An arginine on a strand of the target, a SPOR domain-containing protein from Leptolyngbyaceae, faces acidic side chains in CDR-L2 of the starting antibody Fv. Nearby, a target loop carrying aspartate, proline and lysine lies against VH.

Target: MVSQASTMSQPDSPSVPFPVLNGKSVKNCHIILPNDPKPTSAVWYGNRFYGFVRAYADLGAAHRAAERLMARGNAVILTQVRRGLVLWVFEPDAQLARTSRR

Starting design: VH: EVQLVQSGAEVKKPGESLRISCKGSGYSFTDYWISWVRQMPGKGLEWMGRIYPDDSTTNYSPSFQGHVTLSADKSISTAYLQWSSLKASDTAIYYCARELGNPRHVLDSWGQGTLVTVSS VL: DIQMTQSPSSLSASVGDRVTITCRASQSILLFLNWYQQKPGKAPKLLIYAEDDLHSGVPSRFSGRLSGTDFTLTISSLQPEDFATYYCQQSRKSPVTFGQGTKVEIK

Modelled complex:
């Protein structure tokens, strides 16, 4: 049990590479963020919601953007798509959007 | 071509009500947010809030909550900004802008602005 | 609320100069920073969105970038038509907030 206060305050470990996943390794969904009442595209991976940031055709640009976000303490993943990579960021305050359409 | 056309300039007195309009054309009006932005004379841009015309979902800046009302009539592709009681400090140019949805929320097309002058 | 701080508040430069405007957010905004140009008496106009994407029809002399905690707008070779006020705007969180603006004057 991690009831010790010191383990709750440890920073993210930015030295580990962010995952680069195929699209079948994640579950597409929509989430609600605290200050935006309309749904955001997201993926469910590793018991976390990752919100859409941007798609990149240039693989190097995607990796550099992910590194910049990680350096600021964000958890990120990249997913493979036909024309490049998609960058997603962990959204700890996300809630799954309700399925109510049309 | 995407266009947002706003209603004409207004000269009002404190305490009067006012509704100004923003009519969108050249795109699917209900698929995008409409944001309203205030610019006081000689000052910068201030976001007032936004409305999603399809379902009238609104999001207000705390600075304007309770002071203005946003509405839309999607049957005529028109958004509205309304005051129930104008103040002299409401003198400004008011812009509407089309706002892309998640995740960008960028204001990619702007109306020409409506000058509202409120004086005794 | 996320505060956006632009610098400088004004500058003067000659045609052909490289001009850089800086915008800093008080909290992380990821890559959700947009740049607008406003000429006197006109509505603002989108230049760059999502950090570094040029809006359709914007000249390639305009570029944006995140470096460290600072977002920058660069005009690589200033033209006479670039006289304007430039605003950054974060779109990460409501309320949407703008920087205070940077007035660029052409000598």
């Amino acid at each position: 049990m991690v009831s010790q206060a010191s383990t709750m305050s440890q920073p993210d470990s930015p030295s580990v590479p962010f995952p680069v996943l195929n699209g079948k390794s994640v579950k597409n969904c929509h989430i609600i963020l605290p200050n935006d009442p309309k749904p955001t595209s997201a993926v469910w991976y590793g018991n976390r919601f990752y919100g859409f940031v941007r798609a990149y055709a240039d693989l190097g640009a995607a990796h550099r953007a992910a590194e910049r976000l990680m350096a600021r303490g964000n958890a990120v993943i990249l997913t493979q798509v036909r024309r490049g990579l998609v960058l997603w960021v962990f959204e700890p305050d996300a809630q799954l959007a309700r399925t109510s359409r049309r | 071509e995407v266009q947002l056309v706003q209603s004409g300039a207004e000269v009002k007195k404190p305490g009067e009500s006012l509704r100004i309009s923003c009519k969108g054309s050249g795109y699917s009006f209900t698929d995008y947010w409409i944001s309203w932005v205030r610019q006081m004379p000689g000052k910068g841009l201030e976001w007032m809030g936004r409305i999603y015309p399809d379902d009238s979902t609104t999001n207000y800046s705390p600075s304007f909550q309770g002071h203005v009302t946003l509405s839309a009539d999607k049957s005529i592709s028109t958004a509205y900004l309304q005051w129930s009681s104008l103040k002299a400090s409401d003198t400004a140019i008011y812009y509407c802008a089309r706002e892309l949805g998640n995740p960008r929320h960028v204001l990619d097309s702007w109306g020409q602005g409506t000058l509202v002058t409120v004086s005794s | 609320d996320i505060q956006m701080t632009q610098s400088p508040s004004s500058l003067s430069a000659s045609v052909g100069d490289r001009v850089t405007i800086t915008c800093r957010a008080s909290q992380s905004i990821l890559l959700f920073l947009n740049w607008y140009q406003q000429k006197p008496g006109k509505a603002p106009k989108l230049l760059i969105y999502a950090e570094d994407d040029l809006h359709s029809g914007v000249p390639s002399r305009f570029s944006g970038r995140l470096s460290g905690t600072d977002f920058t707008l660069t005009i690589s070779s200033l033209q006479p038509e670039d006289f304007a006020t430039y605003y950054c705007q974060q779109s990460r969180k409501s309320p949407v907030t703008f920087g205070q603006g940077t007035k660029v004057e052409i000598k």

Every structure and binding outcome here comes from computation, not measurement. Binder residues are marked VH or VL and numbered sequentially along each chain.

## Mutant 1

Two swaps are made, VH Asp55Met and VL Leu30Val, and predicted binding declines. VH Asp55 forms a salt bridge with target Lys38, while VL Leu30 rests against target Leu69 and Val89. The mutant cannot be placed reliably, so either the lost charge or the shorter hydrophobic side chain may be responsible.

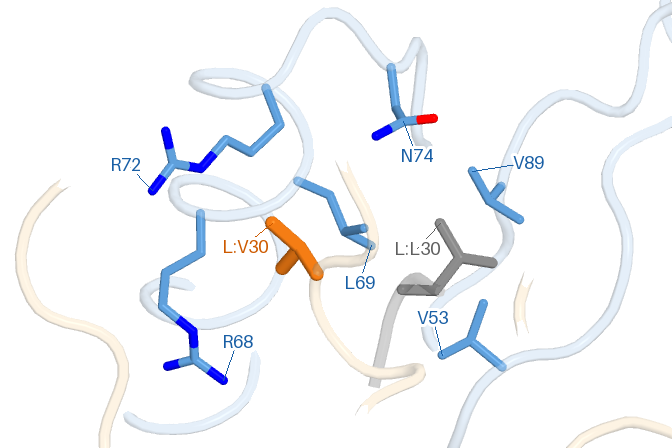
VL Leu30Val, with the old side chain gray, the new one orange, and target residues including Leu69 and Val89 blue. These views use one predicted model apiece and draw its polar contacts as dashes; the description keeps to bonds found in a majority of the models.

## Mutant 2

Once VH His105Arg and VL Glu51Ile are in the sequence, expected affinity is lower. In the parent sequence, VH His105 hydrogen-bonds to target Asp36 and VL Glu51 pairs with target Arg68. Isoleucine cannot keep that pairing, but no dependable model shows the new contacts.

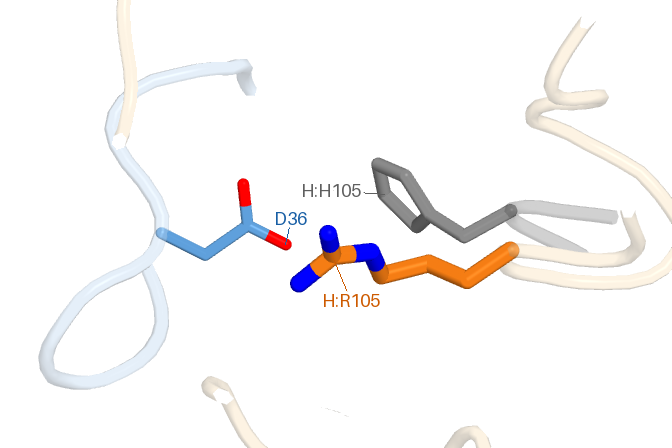
VH His105Arg beside target Asp36.

## Mutant 3

In silico, the mutant with VL Arg92Phe and VL Lys93Arg improves on the parent sequence's affinity. In CDR-L3, Phe92 gives up the salt bridge to target Glu91, but Arg93 takes it over and contacts target Pro34, whereas the lysine only grazed target Asn35. Arginine's longer reach may help, though VH contacts also rearrange. Both swaps are carried forward.

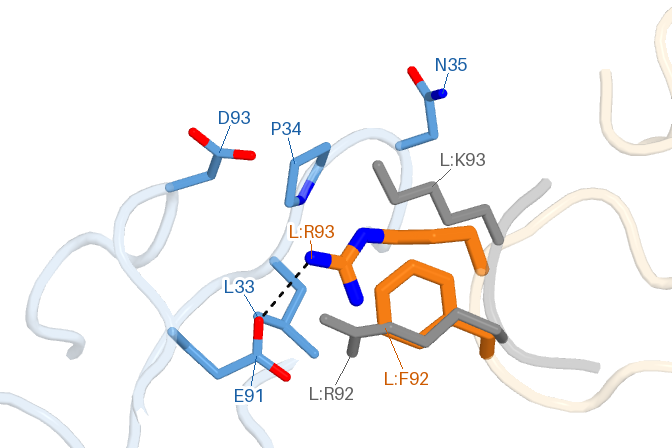
VL Lys93Arg and Arg92Phe near target Pro34, Asn35 and Glu91.

## Mutant 4

Introducing VH Asn102Glu and VL Phe92Arg increases predicted affinity. VH Glu102, in CDR-H3, stays against target Phe52 and adds a hydrogen bond to target Ser41. The restored VL Arg92 joins VL Arg93 in pairing with target Glu91. Either polar gain could explain the result, and both swaps are kept.

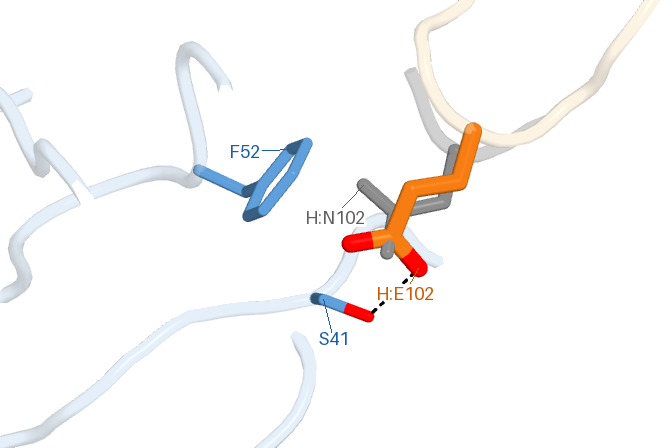
VH Asn102Glu with target Ser41 and Phe52.

## Mutant 5

The modelled effect of VH Arg104Gln on affinity is detrimental. This CDR-H3 arginine lies against target Leu33 and forms a salt bridge with target Glu91, while glutamine instead hydrogen-bonds to the backbone of target Val53. VH Arg50 also loses its bridge to target Asp36. A neutral hydrogen bond appears to be poor compensation for these charge pairs.

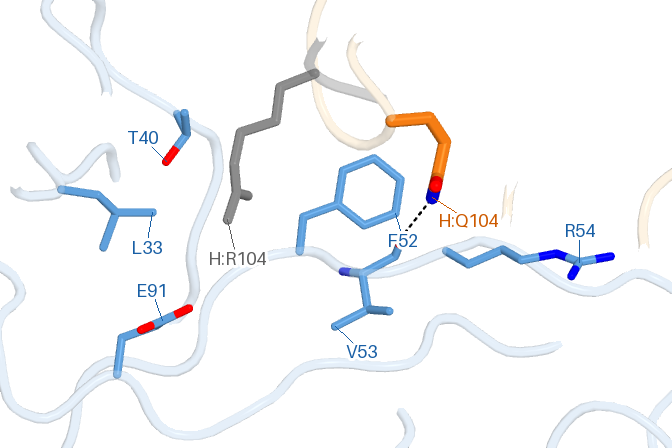
VH Arg104Gln among target Leu33, Val53 and Glu91.

## Mutant 6

Three swaps are made, VH Thr57Val, VH Glu102Asn and VL Asp53Ala, and predicted binding stays about the same. VH Val57, similar in shape to threonine, keeps its contacts with target Pro37 and Lys38. VH Asn102 loses the hydrogen bond to target Ser41, and VL Ala53 the salt bridge to target Arg54. New packing elsewhere, including VH Pro103 against target Phe52, may offset these losses. The parent sequence is retained.

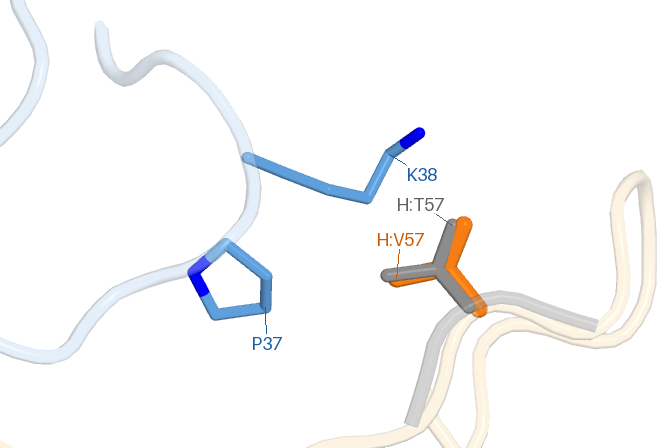
VH Thr57Val beside target Pro37 and Lys38.

## Mutant 7

With VH Arg104Gln and VL Ser94Asp in place, expected affinity is far lower. The first swap again removes a partner for target Glu91. The second replaces a serine hydrogen-bonded to the backbone of target Asn35, and its charge might repel nearby target Asp36. The mutant's placement is too uncertain to confirm this.

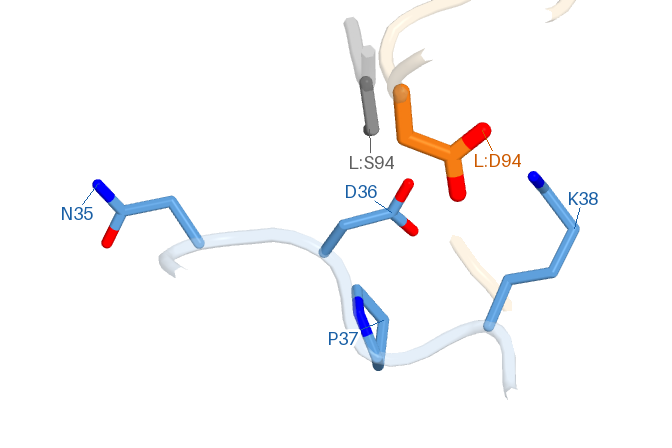
VL Ser94Asp by the target loop from Asn35 to Lys38.

## Mutant 8

In silico, affinity declines for the mutant carrying VH Glu102Val and VL Glu51Asp. VH Val102 still touches target Phe52, but its side chain cannot hydrogen-bond to target Ser41. VL Asp51 keeps the salt bridge to target Arg68, though with a shorter reach. Either change could carry the cost.

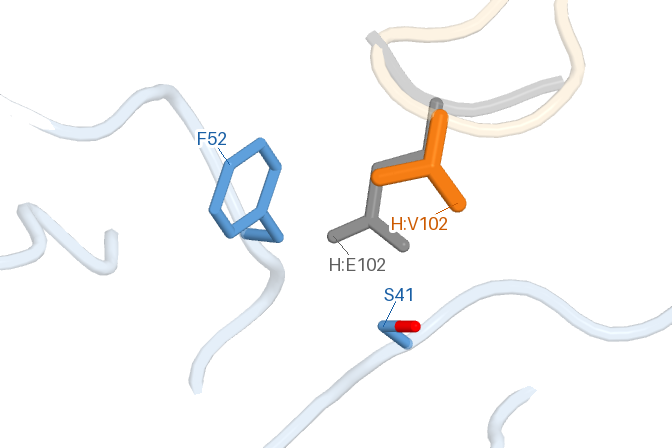
VH Glu102Val with target Ser41 and Phe52.

## Mutant 9

Introducing VL Ala50Lys and VL Arg93Lys sharply decreases predicted affinity. VL Ala50 sits against target Arg54 and hydrogen-bonds to it through the backbone, so lysine may bring crowding and repulsion. VL Lys93 may also reach target Glu91 less well than arginine does. Without a trustworthy model of the complex, both explanations are tentative.

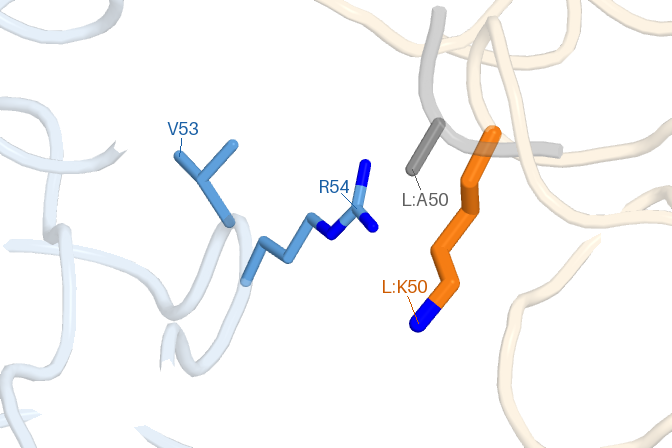
VL Ala50Lys beside target Val53 and Arg54.

## Mutant 10

Together, VH Thr58Gln, VL Asp52Ser and VL Arg92Phe are detrimental to computed affinity. VH position 58 only brushes target Pro37 with either side chain. VL Ser52 reduces a salt bridge with target Arg54 to a hydrogen bond, and VL Phe92 forfeits the bridge to target Glu91. The lost charge pairs are the likeliest cause.

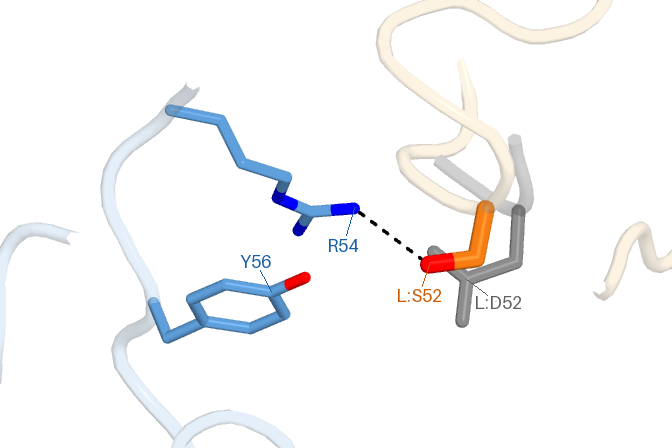
VL Asp52Ser near target Arg54 and Tyr56.

## Mutant 11

A single swap is made, VH Leu100Gly, and predicted binding improves greatly. Neither side chain holds a steady target contact, so the effect seems indirect, perhaps because glycine lets CDR-H3 settle differently. VH Glu102 trades its hydrogen bond with target Ser41 for one to the backbone of target Ala55, VH Pro103 meets target Arg54, and VL Glu51 gains a bridge to target Arg72. This mutant becomes the parent sequence.

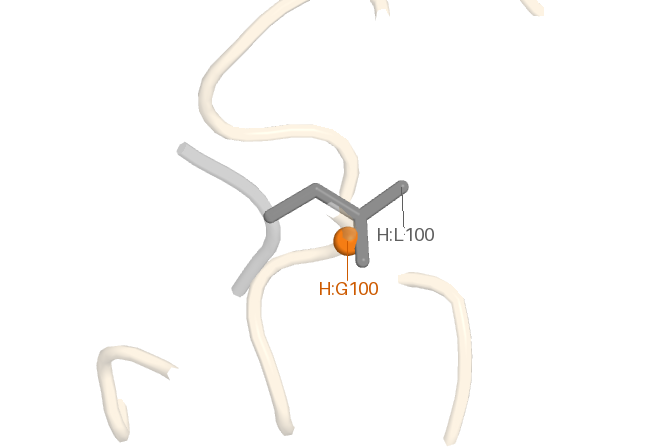
VH Leu100Gly, with the old binder laid onto the new pose and no target residue close enough to draw.

## Mutant 12

Once VH Asp55Thr, Thr57His and Asn59Gly are present, expected affinity is much lower. These CDR-H2 swaps remove the salt bridge to target Lys38, the packing against target Pro37 and Lys38, and a hydrogen bond to the backbone of target Asn35. Releasing this target loop plausibly explains the drop, though no single swap is isolated.

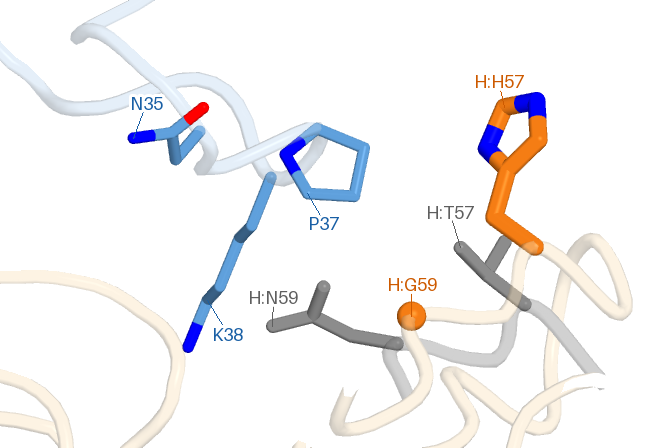
VH Thr57His and Asn59Gly facing target Asn35, Pro37 and Lys38.

## Mutant 13

In silico, the mutant combining VH Pro103Glu, VL Leu31Tyr and VL Arg93Gln falls far below the parent sequence in affinity. Beforehand, VH Pro103 touches target Arg54, VL Leu31 touches target Val53, and VL Arg93 pairs with target Glu91. No reliable pose emerges afterward, leaving lost rigidity, added bulk and lost charge as possible causes.

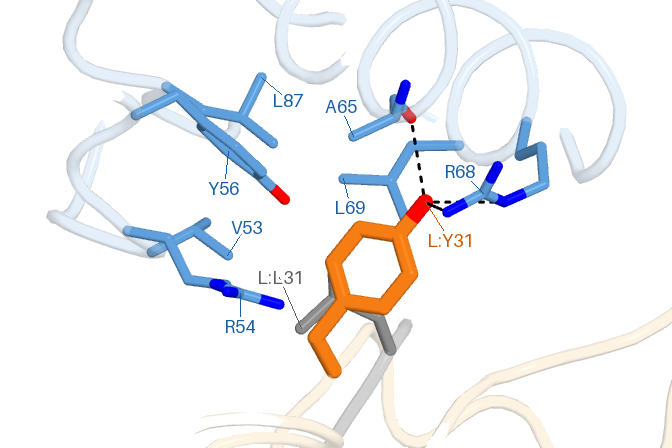
VL Leu31Tyr among target residues including Val53, Ala65 and Leu69.

## Mutant 14

Introducing VL Asp53Ile alone greatly decreases predicted affinity. Isoleucine lies against target Arg54 but cannot form the aspartate's salt bridge, and CDR-H3 loses contacts with target Arg54 and Ala55. VL Asp52 gains a bridge to that arginine, apparently too little compensation in this pose.

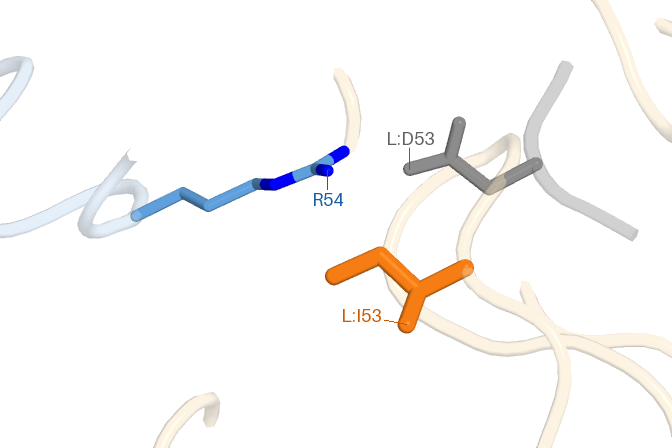
VL Asp53Ile beside target Arg54.

## Mutant 15

The modelled effect of VH Asp54Val, VL Asp53Ile and VL Ser91Gly on affinity is beneficial. VL Ile53 again exchanges a salt bridge with target Arg54 for packing, while the other two positions make no stable target contact before or after.

Here, however, the pose shifts. CDR-H2 loses contacts with target Lys38, VH Asp31 gains a salt bridge to target Arg102, and VH Trp33 meets target Pro37. Since the isoleucine fares badly alone, one or both companion swaps probably enable the gain, though their own contacts do not show how. All three are kept.

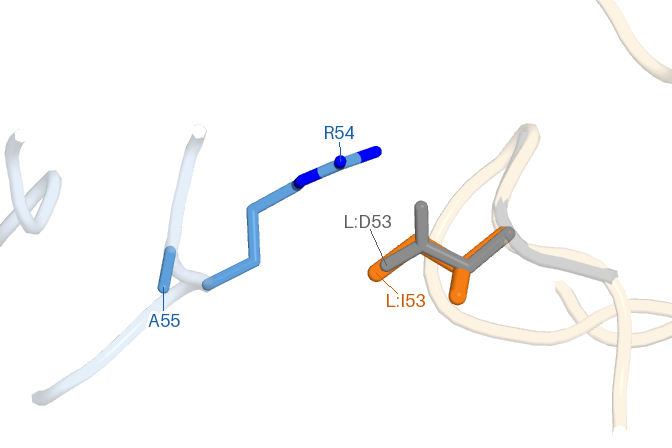
VL Asp53Ile near target Arg54 and Ala55, with the old binder laid onto the new pose.

## Final design

Mutant 15 is the best overall, with predicted binding far better than at the start. It carries VH Asp54Val, Leu100Gly and Asn102Glu, and VL Asp53Ile, Ser91Gly and Lys93Arg.

Final sequence: VH: EVQLVQSGAEVKKPGESLRISCKGSGYSFTDYWISWVRQMPGKGLEWMGRIYPVDSTTNYSPSFQGHVTLSADKSISTAYLQWSSLKASDTAIYYCAREGGEPRHVLDSWGQGTLVTVSS VL: DIQMTQSPSSLSASVGDRVTITCRASQSILLFLNWYQQKPGKAPKLLIYAEDILHSGVPSRFSGRLSGTDFTLTISSLQPEDFATYYCQQGRRSPVTFGQGTKVEIK

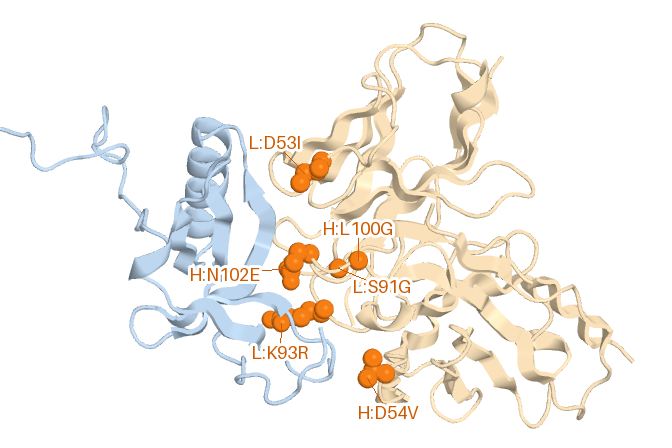
The final complex, with the target pale blue, the binder pale orange and side chains that differ from the start as orange spheres.

## What the target wants

The predictions favor matched charges around a hydrophobic patch. Arginines at VH 104, VL 92 and VL 93 engage target Glu91, while acidic VL Glu51 and Asp52 meet target Arg68 and Arg54. Nonpolar VL Leu30, Leu31 and Phe32 cover target Val53, Leu69 and Val89. In CDR-H3, the models favor glycine at VH 100 and suggest a hydrogen-bonding glutamate at VH 102, beside target Ser41 and Phe52.

In the final pose, VH Trp33 and the polar VH Arg50, Thr57 and Asn59 hold the target loop around Pro37, and VH Asp31 and Asp55 pair with target Arg102 and Arg101.

The predictions disfavor neutralizing VH Arg104 or stripping the CDR-H2 contacts together. Lysine at VL 50, aspartate at VL 94 and tyrosine at VL 31 are suspect, though each appears only alongside other swaps. Isoleucine at VL 53 is best avoided on its own, as it is favored only in the company of VH Val54 and VL Gly91.